Engineer: The target is a bacterial iron-sulfur cluster assembly accessory protein: MNITLTDDAATRLRTLLENEGEDACIRIRETKIGAACKARIVLVLSIDEREDEDVEEEAGALPFVINSDLVDQYGEAFSVSLDGMKVPVVVAEG

The starting antibody Fv, numbered sequentially along each chain, is: VH: EVQLVESGGGLVQPGGSLRLSCAASGFTFSDYEMHWVRQAPGKGLEWVASIEPSDGDTYYADSVKGRFTISADTSKNTAYLQMNSLRAEDTAVYYCARSEYEQPSGFYYWGQGTLVTVSS VL: DIQMTQSPSSLSASVGDRVTITCRASQSIDGILAWYQQKPGKAPKLLIYSPYFLISGVPSRFSGSRSGTDFTLTISSLQPEDFATYYCQQYSIYPFTFGQGTKVEIK

Co-folded model of the target and the binder:
């Protein structure tokens, strides 16, 4: 797994994790948005603990995890940056 | 700078119709989800309707389905809420709001609101 | 439809107090929740979404947390400008729904 992490996003995520326990990681995961029968699937960041099926990567001294099935689905490359509201977001690079 | 400006509010009798406009500036309108949210006097927020970009799919609260229609005109950078068969309980300040479509977010940009009063 | 049950409906607090507001979703919203602040006569202001991430310019005394379908907004040390009404909102599945609001008042 390869995470491209911008410096400003790293700063924001590090601050967030300071309020969490030692076992907390940044999780890349799927979620569904929209109508129940027509929901779109997007990638989001969340706070979580490591699980047995996770692939782990350290970027910017931050612990990232993703379920191995999602690496199989989305590939190994991900970009993490800030959006226009300065909130961390994730995109698969293929 | 992103701005949303609502207009078209006013006093209307029950059963009447009104069209609200939300003029947007500072962004490409077709790339974002647009919403109408209302707030009755002294009450909480109620989501009313949304329109998704590109395909133009629309969604409504049960309280307004069949009576209200959200639409967008990308050439004018304006969203609309057509309100038909108005009832007293539709009395509220109506806000338009924008959210990100590709990277889902809460509603970051809001207009100032426009008051709709439905009264005999 | 997903109901958002917010608690308490109102509270009284003093400057410097720690304030906690909770919001429970009636079914999974997968953490797709936002918190808003609203002052009288003004549009709501987005504070937090997803449900941890503070919007730029929001003071660090605000924080969001999640346990399953239970969500918490915390103000670590209440300031005079924080007296307002707070709303949670799920934006996961239509119809999008707000909690009924929590009014934070001066004690």
């Amino acid at each position: 797994m390869n995470i491209t992490l911008t410096d400003d996003a790293a700063t924001r995520l590090r601050t967030l994790l300071e309020n969490e326990g030692e076992d907390a990681c940044i999780r890349i995961r799927e979620t569904k948005i929209g109508a129940a029968c027509k929901a779109r699937i997007v990638l989001v960041l969340s706070i979580d603990e490591r699980e047995d099926e996770d692939v782990e990567e350290e970027a910017g001294a931050l612990p990232f995890v993703i379920n191995s099935d999602l690496v199989d689905q989305y590939g190994e490359a991900f970009s993490v940056s800030l959006d226009g509201m300065k909130v961390p977001v994730v995109v698969a690079e293929g | 700078e992103v701005q949303l400006v609502e207009s078209g509010g006013g006093l209307v009798q029950p059963g009447g119709s009104l069209r609200l406009s939300c003029a947007a500036s500072g962004f490409t309108f077709s790339d974002y989800e647009m919403h109408w949210v209302r707030q009755a006097p002294g009450k909480g927020l109620e989501w009313v309707a949304s329109i998704e970009p590109s395909d133009g799919d629309t969604y409504y609260a049960d309280s307004v389905k069949g009576r209200f229609t959200i639409s967008a005109d990308t050439s004018k950078n304006t969203a609309y809420l057509q309100m038909n068969s108005l009832r007293a309980e539709d009395t509220a300040v109506y806000y338009c709001a924008r959210s990100e479509y590709e990277q889902p977010s809460g509603f970051y940009y809001w207009g100032q609101g426009t008051l709709v009063t439905v009264s005999s | 439809d997903i109901q958002m049950t917010q608690s308490p409906s109102s509270l009284s607090a003093s400057v410097g107090d720690r304030v906690t507001i909770t919001c429970r979703a009636s079914q999974s919203i997968d953490g797709i929740l936002a918190w808003y602040q609203q002052k009288p006569g003004k549009a709501p202001k987005l504070l937090i979404y997803s449900p941890y991430f503070l919007i730029s310019g929001v003071p660090s005394r605000f924080s969001g947390s999640r346990s399953g379908t239970d969500f918490t907004l915390t103000i670590s040390s209440l300031q005079p400008e924080d007296f307002a009404t707070y709303y949670c909102q799920q934006y996961s599945i239509y119809p999008f729904t707000f909690g009924q609001g929590t009014k934070v008042e001066i004690k």

Analyst: All structures and binding effects here are computational predictions, not experimental measurements.

Engineer: What do heavy Glu100Asp, Tyr101Pro and Gln103Lys do together?

Analyst: Predicted binding is far weaker, so the starting design remains the parent, the best so far. Heavy Pro101 keeps the tyrosine's packing and backbone hydrogen bond with target Arg40. Heavy Lys103 still touches target Val89 and now reaches Asp83, but light Tyr49 loses its hold on target Asp83 and Met85. No swap can be blamed individually.

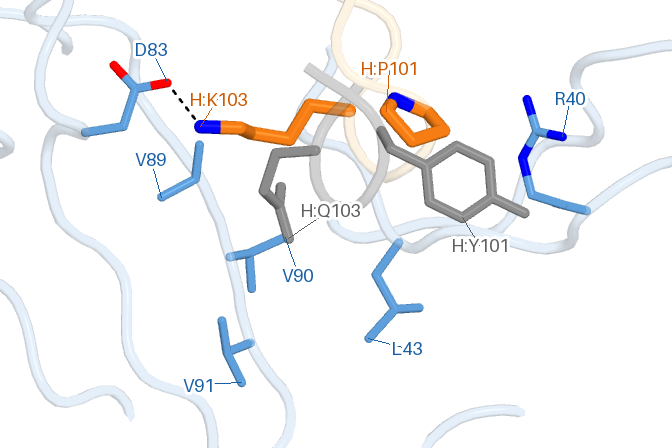
Heavy Gln103Lys and Tyr101Pro, with old side chains gray, new ones orange, and target residues including Arg40, Asp83 and Val89 blue. In every panel, a dashed line is a polar contact in that particular model; some don't hold up in repeat predictions, and the text doesn't count them.

Engineer: How about light Tyr52Asn with Ile93Pro?

Analyst: That mutant is inferior by the score. Light Tyr52 rests against target Leu16, Ser46 and Ile47, whereas asparagine only grazes Glu20 and Ile47. A small polar group probably covers this largely hydrophobic patch poorly. Light position 93 makes little contact either way.

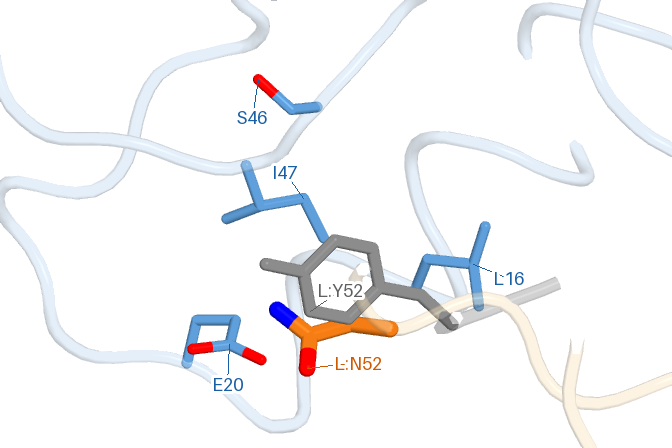
Light Tyr52Asn with target Leu16, Glu20, Ser46 and Ile47.

Engineer: And light Ser56Arg with Tyr91His?

Analyst: Predicted binding is about unchanged, and the parent stays. Light Arg56 brings positive charge near target Lys86 but keeps the backbone hydrogen bond to target Met85, which needs no particular side chain. Light His91 gives up only a faint contact with target Ile33.

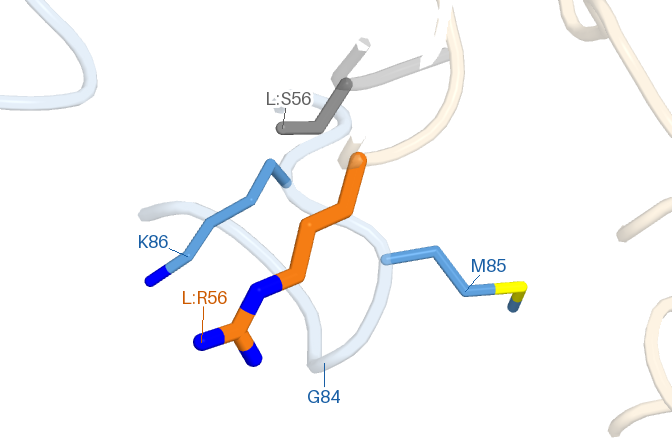
Light Ser56Arg with target Gly84, Met85 and Lys86.

Engineer: What follows from heavy Gln103Ser and light Asp30Tyr?

Analyst: They are predicted to diminish binding. Light Asp30 forms a salt bridge with target Arg29 and a hydrogen bond with Thr31. Neutral tyrosine loses these, though the backbone bond and packing survive. Heavy Ser103 also has less contact with target Val89 than the longer glutamine, so either swap may contribute.

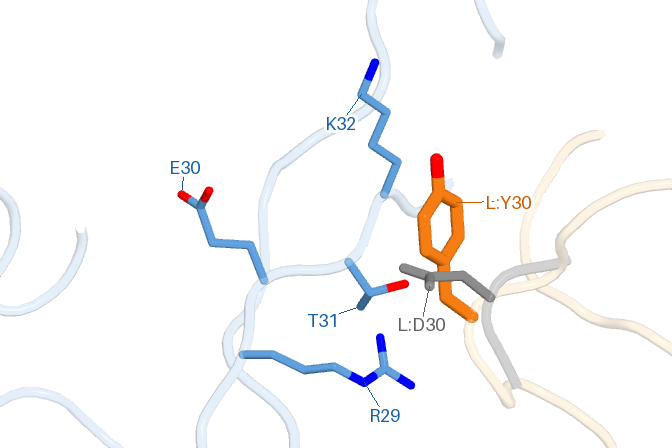
Light Asp30Tyr with target Arg29, Glu30, Thr31 and Lys32.

Engineer: What about heavy Pro104Phe with light Tyr91Ala?

Analyst: Predicted binding is much weaker. Heavy Pro104 nestles against target Ile33 and Val42, while phenylalanine merely brushes Ile33, suggesting that compact shape matters more here than hydrophobic bulk. Light position 91 stays in marginal contact, though losing its ring could also matter.

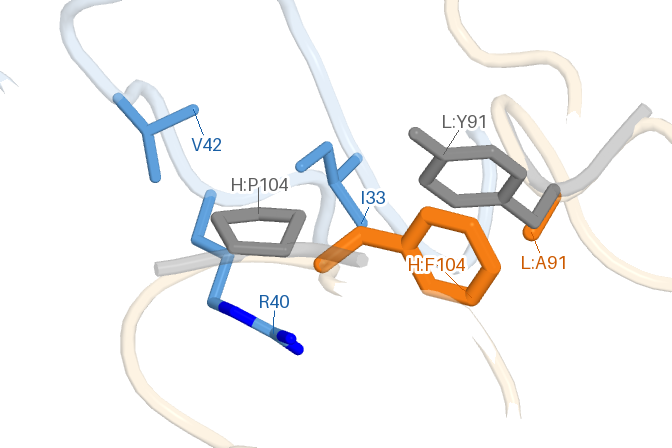
Heavy Pro104Phe and light Tyr91Ala with target Ile33, Arg40 and Val42.

Engineer: Take heavy Tyr59Arg and Tyr101Phe, plus light Gly31Arg.

Analyst: This mutant is far inferior by the score. In the parent, heavy Tyr59 meets target Ala35, heavy Tyr101 meets target Arg40, and light Gly31 lies near target Arg29. The mutant cannot be placed reliably, so repulsion between the added arginines and this basic stretch is only a guess.

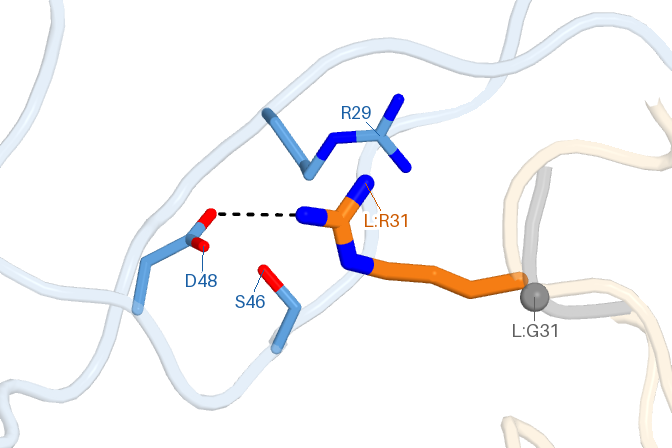
Light Gly31Arg with target Arg29, Ser46 and Asp48.

Engineer: How do light Tyr49Phe and Leu54Val fare?

Analyst: Predicted binding is weaker. Without the hydroxyl, light Phe49 cannot hydrogen-bond to target Asp83, and it leaves Met85 while keeping Val87. Light Val54 retains the backbone bond to target Arg12, but its neighbours in CDR-L2 lose some packing, which may add to the cost.

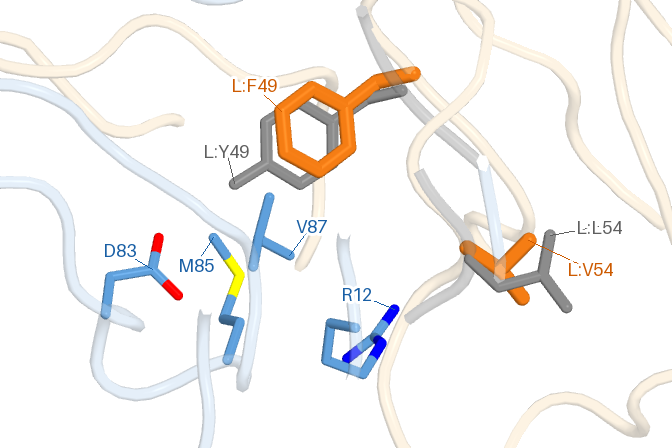
Light Tyr49Phe and Leu54Val with target Arg12, Asp83, Met85 and Val87.

Engineer: And heavy Gln103Ser paired with light Tyr94Asp?

Analyst: The pair is predicted to diminish binding, for reasons the contacts leave unclear. Heavy Ser103 still meets target Val89. Light Asp94 stops packing against target Gly34, but keeps its backbone bond there and adds a hydrogen bond to the backbone of target Ala36.

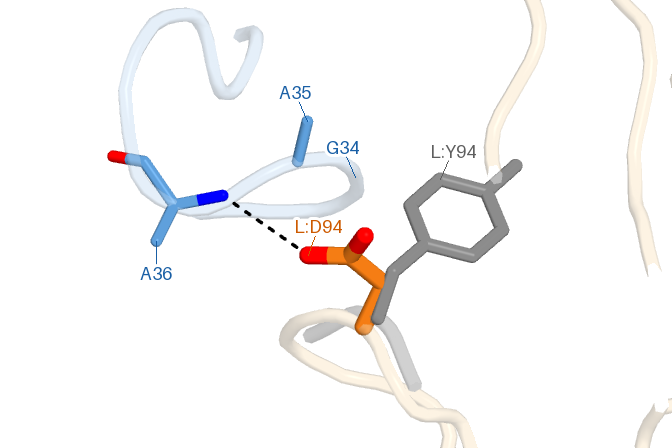
Light Tyr94Asp with target Gly34, Ala35 and Ala36.

Engineer: What about light Ile29Asp with Ile93Ser?

Analyst: Predicted binding is stronger, and this mutant becomes the parent. The contacts do not explain it. Light position 29 has no stable target contact before or after, and light position 93 only skims the loop around target Gly34. Heavy Glu52 even loses its salt bridge to target Arg40.

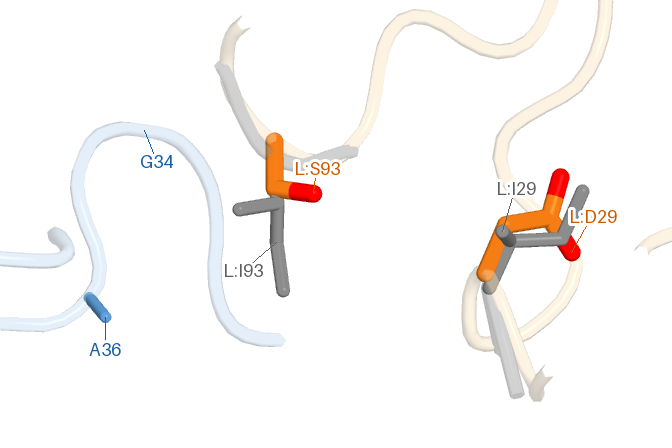
Light Ile93Ser and Ile29Asp with target Gly34 and Ala36.

Engineer: What does light Leu54Pro do alone?

Analyst: It is predicted to boost binding and is carried forward. Both residues hydrogen-bond through their backbone to Arg12 in the target's helix. With contacts unchanged, proline may help by stiffening CDR-L2 in a suitable shape.

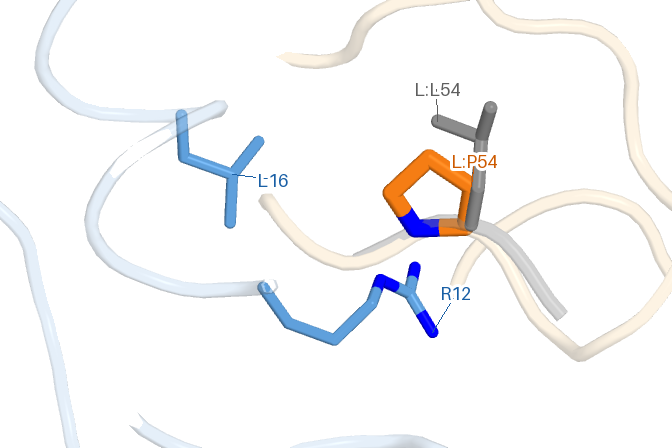
Light Leu54Pro with target Arg12 and Leu16.

Engineer: Take heavy Asp55Pro and Ser105Thr, plus light Tyr52Phe.

Analyst: By the score, that is inferior to the parent. Light Phe52 preserves packing against target Ser46 and Ile47, heavy Thr105 settles against target Met85, and heavy Pro55 drops a slight contact with target Lys38. The cost may lie elsewhere, as light Asp30 loses its salt bridge to target Arg29 and heavy Tyr101 its hydrogen bond to target Arg40.

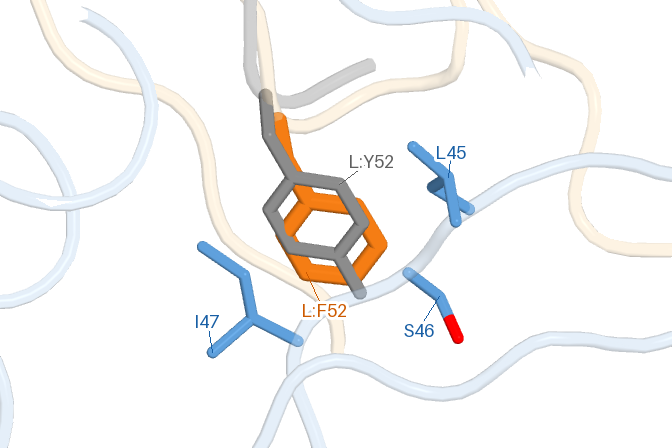
Light Tyr52Phe with target Leu45, Ser46 and Ile47.

Engineer: How do light Pro51Tyr, Tyr91Asp and Pro95Ser fare?

Analyst: The mutant is superior by the score and becomes the parent. The pose shifts. Where proline had no lasting contact, light Tyr51 hydrogen-bonds to target Arg29 and lies against Val44, a polar and hydrophobic pairing that suits tyrosine. Light Asp91 presses on target Ile33, which the old ring only grazed, and bonds to the Gly34 backbone. Light position 95 remains off the interface. Light Gly31 gains backbone bonds to target Thr31 and Lys32, while heavy Tyr101 loses contacts with target Arg40.

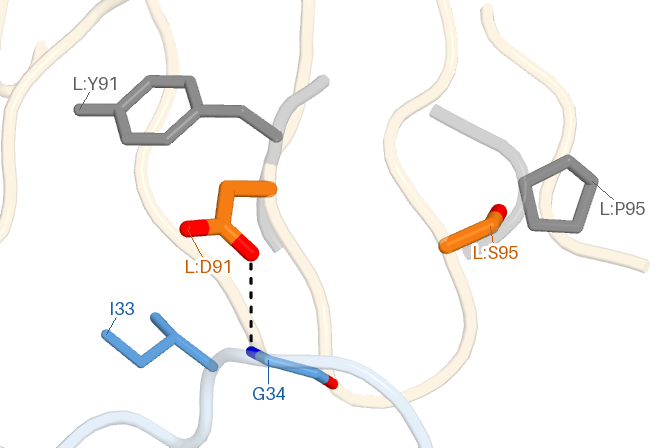
Light Tyr91Asp and Pro95Ser with target Ile33 and Gly34.

Engineer: And heavy Glu102Arg and Gln103Phe with light Phe53His?

Analyst: Predicted binding is far weaker. Both heavy positions are peripheral in the parent, but light Phe53 sits among target Leu13, Leu16, Val87 and Pro88. Polar histidine plausibly suits that hydrophobic pocket poorly, though no dependable model of the mutant complex emerges to show it.

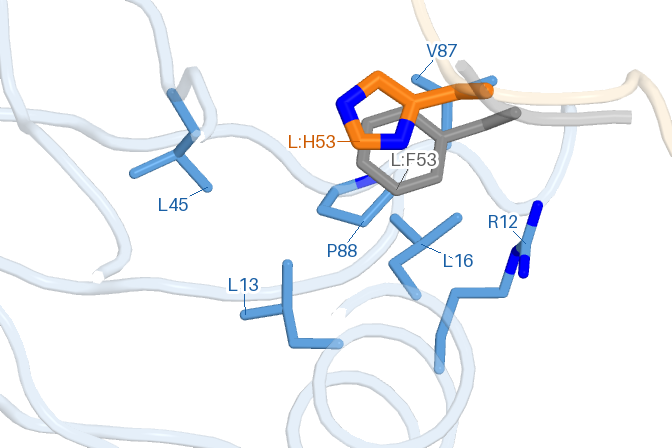
Light Phe53His with target Leu13, Leu16, Val87 and Pro88.

Engineer: What follows from light Asp91Ala and Ser93Gly?

Analyst: They are predicted to diminish binding sharply. In the parent, light Asp91 engages target Ile33 and Gly34, while light Ser93 now lies against target Lys32 and pairs backbones with Gly34 and Ala36. Alanine and glycine leave only glancing contacts. Removing the carboxylate and adding flexibility probably loosen CDR-L3's grip.

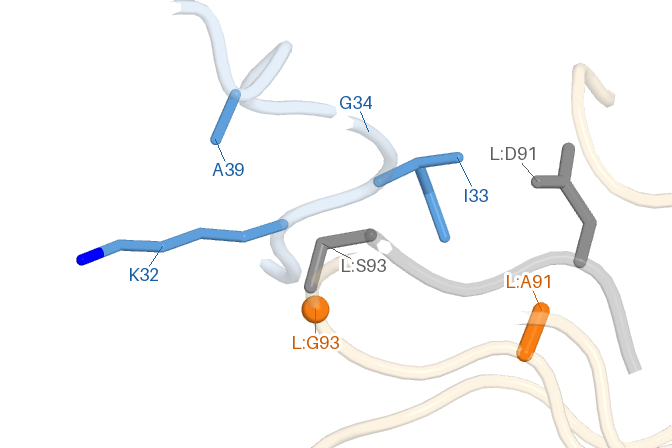
Light Ser93Gly and Asp91Ala with target Lys32, Ile33, Gly34 and Ala39.

Engineer: What does light Asp29Val do alone?

Analyst: It is far inferior by the score. In this parent, the backbone of light Asp29 bonds to target Thr31. Valine loses that link, and nearby light Gly31, Ile32 and Tyr51 lose contacts too. Since valine has the same backbone, the aspartate side chain may act by shaping CDR-L1.

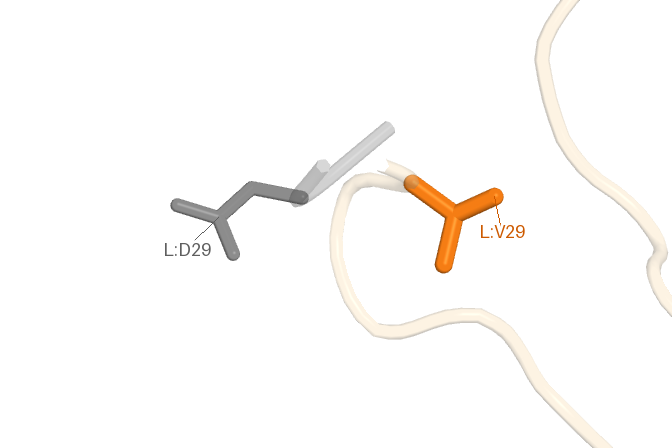
Light Asp29Val, with no target residue near enough to draw.

Engineer: And light Tyr51Asn?

Analyst: Predicted binding is much weaker. Asparagine hardly reaches target Arg29 and leaves Val44, while light Gly31 and Ser92 lose backbone bonds to the target, although light Asp30 gains some. This lone swap suggests that tyrosine's reach and ring help support the shifted pose.

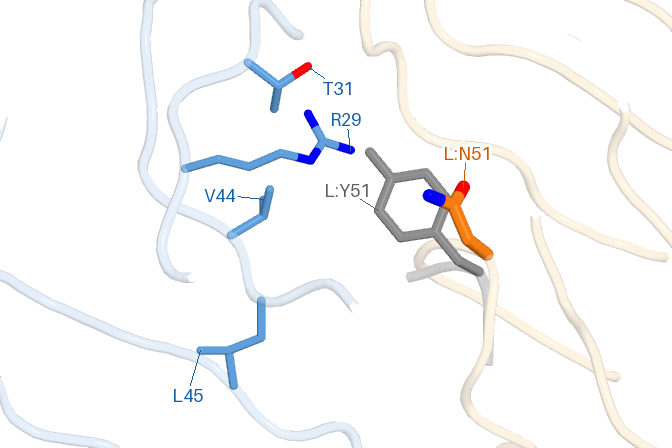
Light Tyr51Asn with target Arg29, Thr31, Val44 and Leu45.

Engineer: How about light Leu33Phe with Ser93Ile?

Analyst: They are predicted to boost binding, and both are kept. Light Ile93 pairs its backbone with target Lys32 instead of Gly34 and Ala36, and extends its packing to Ile33 and Ala39. That hydrophobic coverage may outweigh the bonds lost by light Gly31 and Asp91. Light position 33 stays away from the target, but its new ring could contribute indirectly.

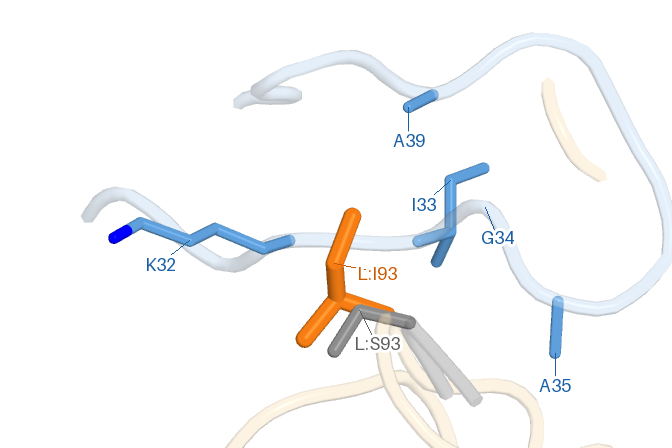
Light Ser93Ile with target Lys32, Ile33, Gly34 and Ala39.

Engineer: What about light Tyr52Glu with Pro54Leu?

Analyst: Predicted binding is far weaker, so the parent stays. Light Glu52 keeps the packing and hydrogen bond with target Ile47 but lacks the ring's contacts with Leu16 and Ser46. Light Leu54 still bonds to target Arg12, yet undoes a swap favored earlier. Both changes probably contribute.

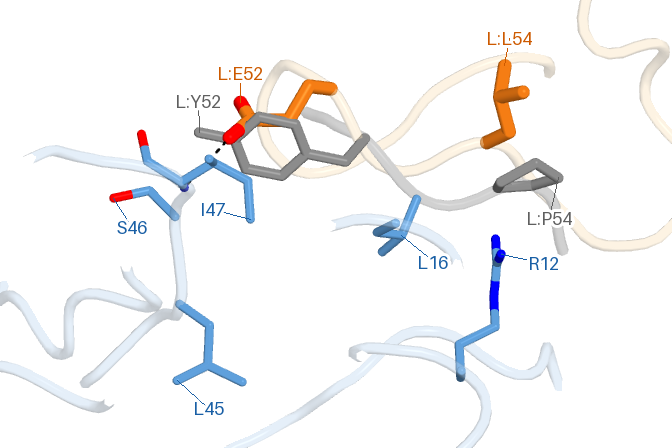
Light Tyr52Glu and Pro54Leu with target Arg12, Leu16, Ser46 and Ile47.

Engineer: Which design is best overall?

Analyst: The one carrying light Ile29Asp, Leu33Phe, Pro51Tyr, Leu54Pro, Tyr91Asp and Pro95Ser, with light position 93 back at isoleucine and the heavy chain unchanged. Its predicted binding is far stronger than the starting design's, and its interface is modelled with confidence. Its sequence is: VH: EVQLVESGGGLVQPGGSLRLSCAASGFTFSDYEMHWVRQAPGKGLEWVASIEPSDGDTYYADSVKGRFTISADTSKNTAYLQMNSLRAEDTAVYYCARSEYEQPSGFYYWGQGTLVTVSS VL: DIQMTQSPSSLSASVGDRVTITCRASQSDDGIFAWYQQKPGKAPKLLIYSYYFPISGVPSRFSGSRSGTDFTLTISSLQPEDFATYYCQQDSIYSFTFGQGTKVEIK

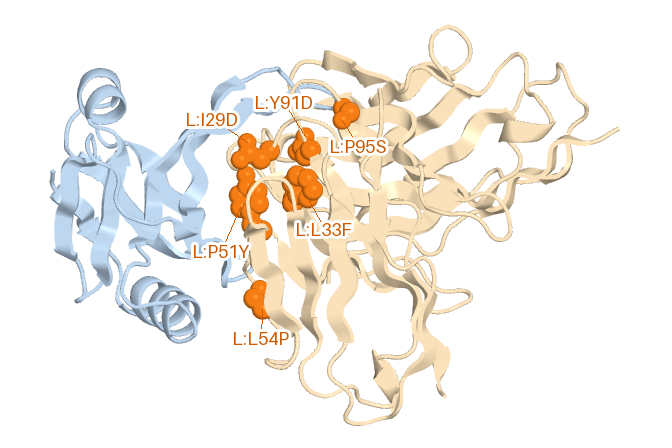
The whole final complex, with the target pale blue, the binder pale orange, and side chains that differ from the start as orange spheres.

Engineer: What does this target want from a binder?

Analyst: The predictions favor an interface led by the light chain, with aromatic side chains in CDR-L2. Light Tyr51 spans target Arg29 and Val44, light Tyr52 covers target Leu16, Ser46 and Ile47, and light Phe53 fills the hydrophobic pocket beside target Leu13 and Val87. Light Pro54 and Asp29 are favored too, probably for loop shape.

Along target Thr31 to Ala35, the models favor backbone hydrogen bonds from light Gly31, Ser92 and Ile93, with light Ile32, Asp91 and Ile93 gathered around target Ile33. The heavy chain adds compact Pro104 against target Ile33 and Val42, and aromatic Tyr59 and acidic Asp55 at target Lys38.

The predictions argue most directly against asparagine at light 51 and valine at light 29. With less certainty, because the swaps come in groups, they also discourage polar replacements at light 52 and 53, alanine at light 91, glycine at light 93, bulk at heavy 104, and added arginines near the target's basic residues.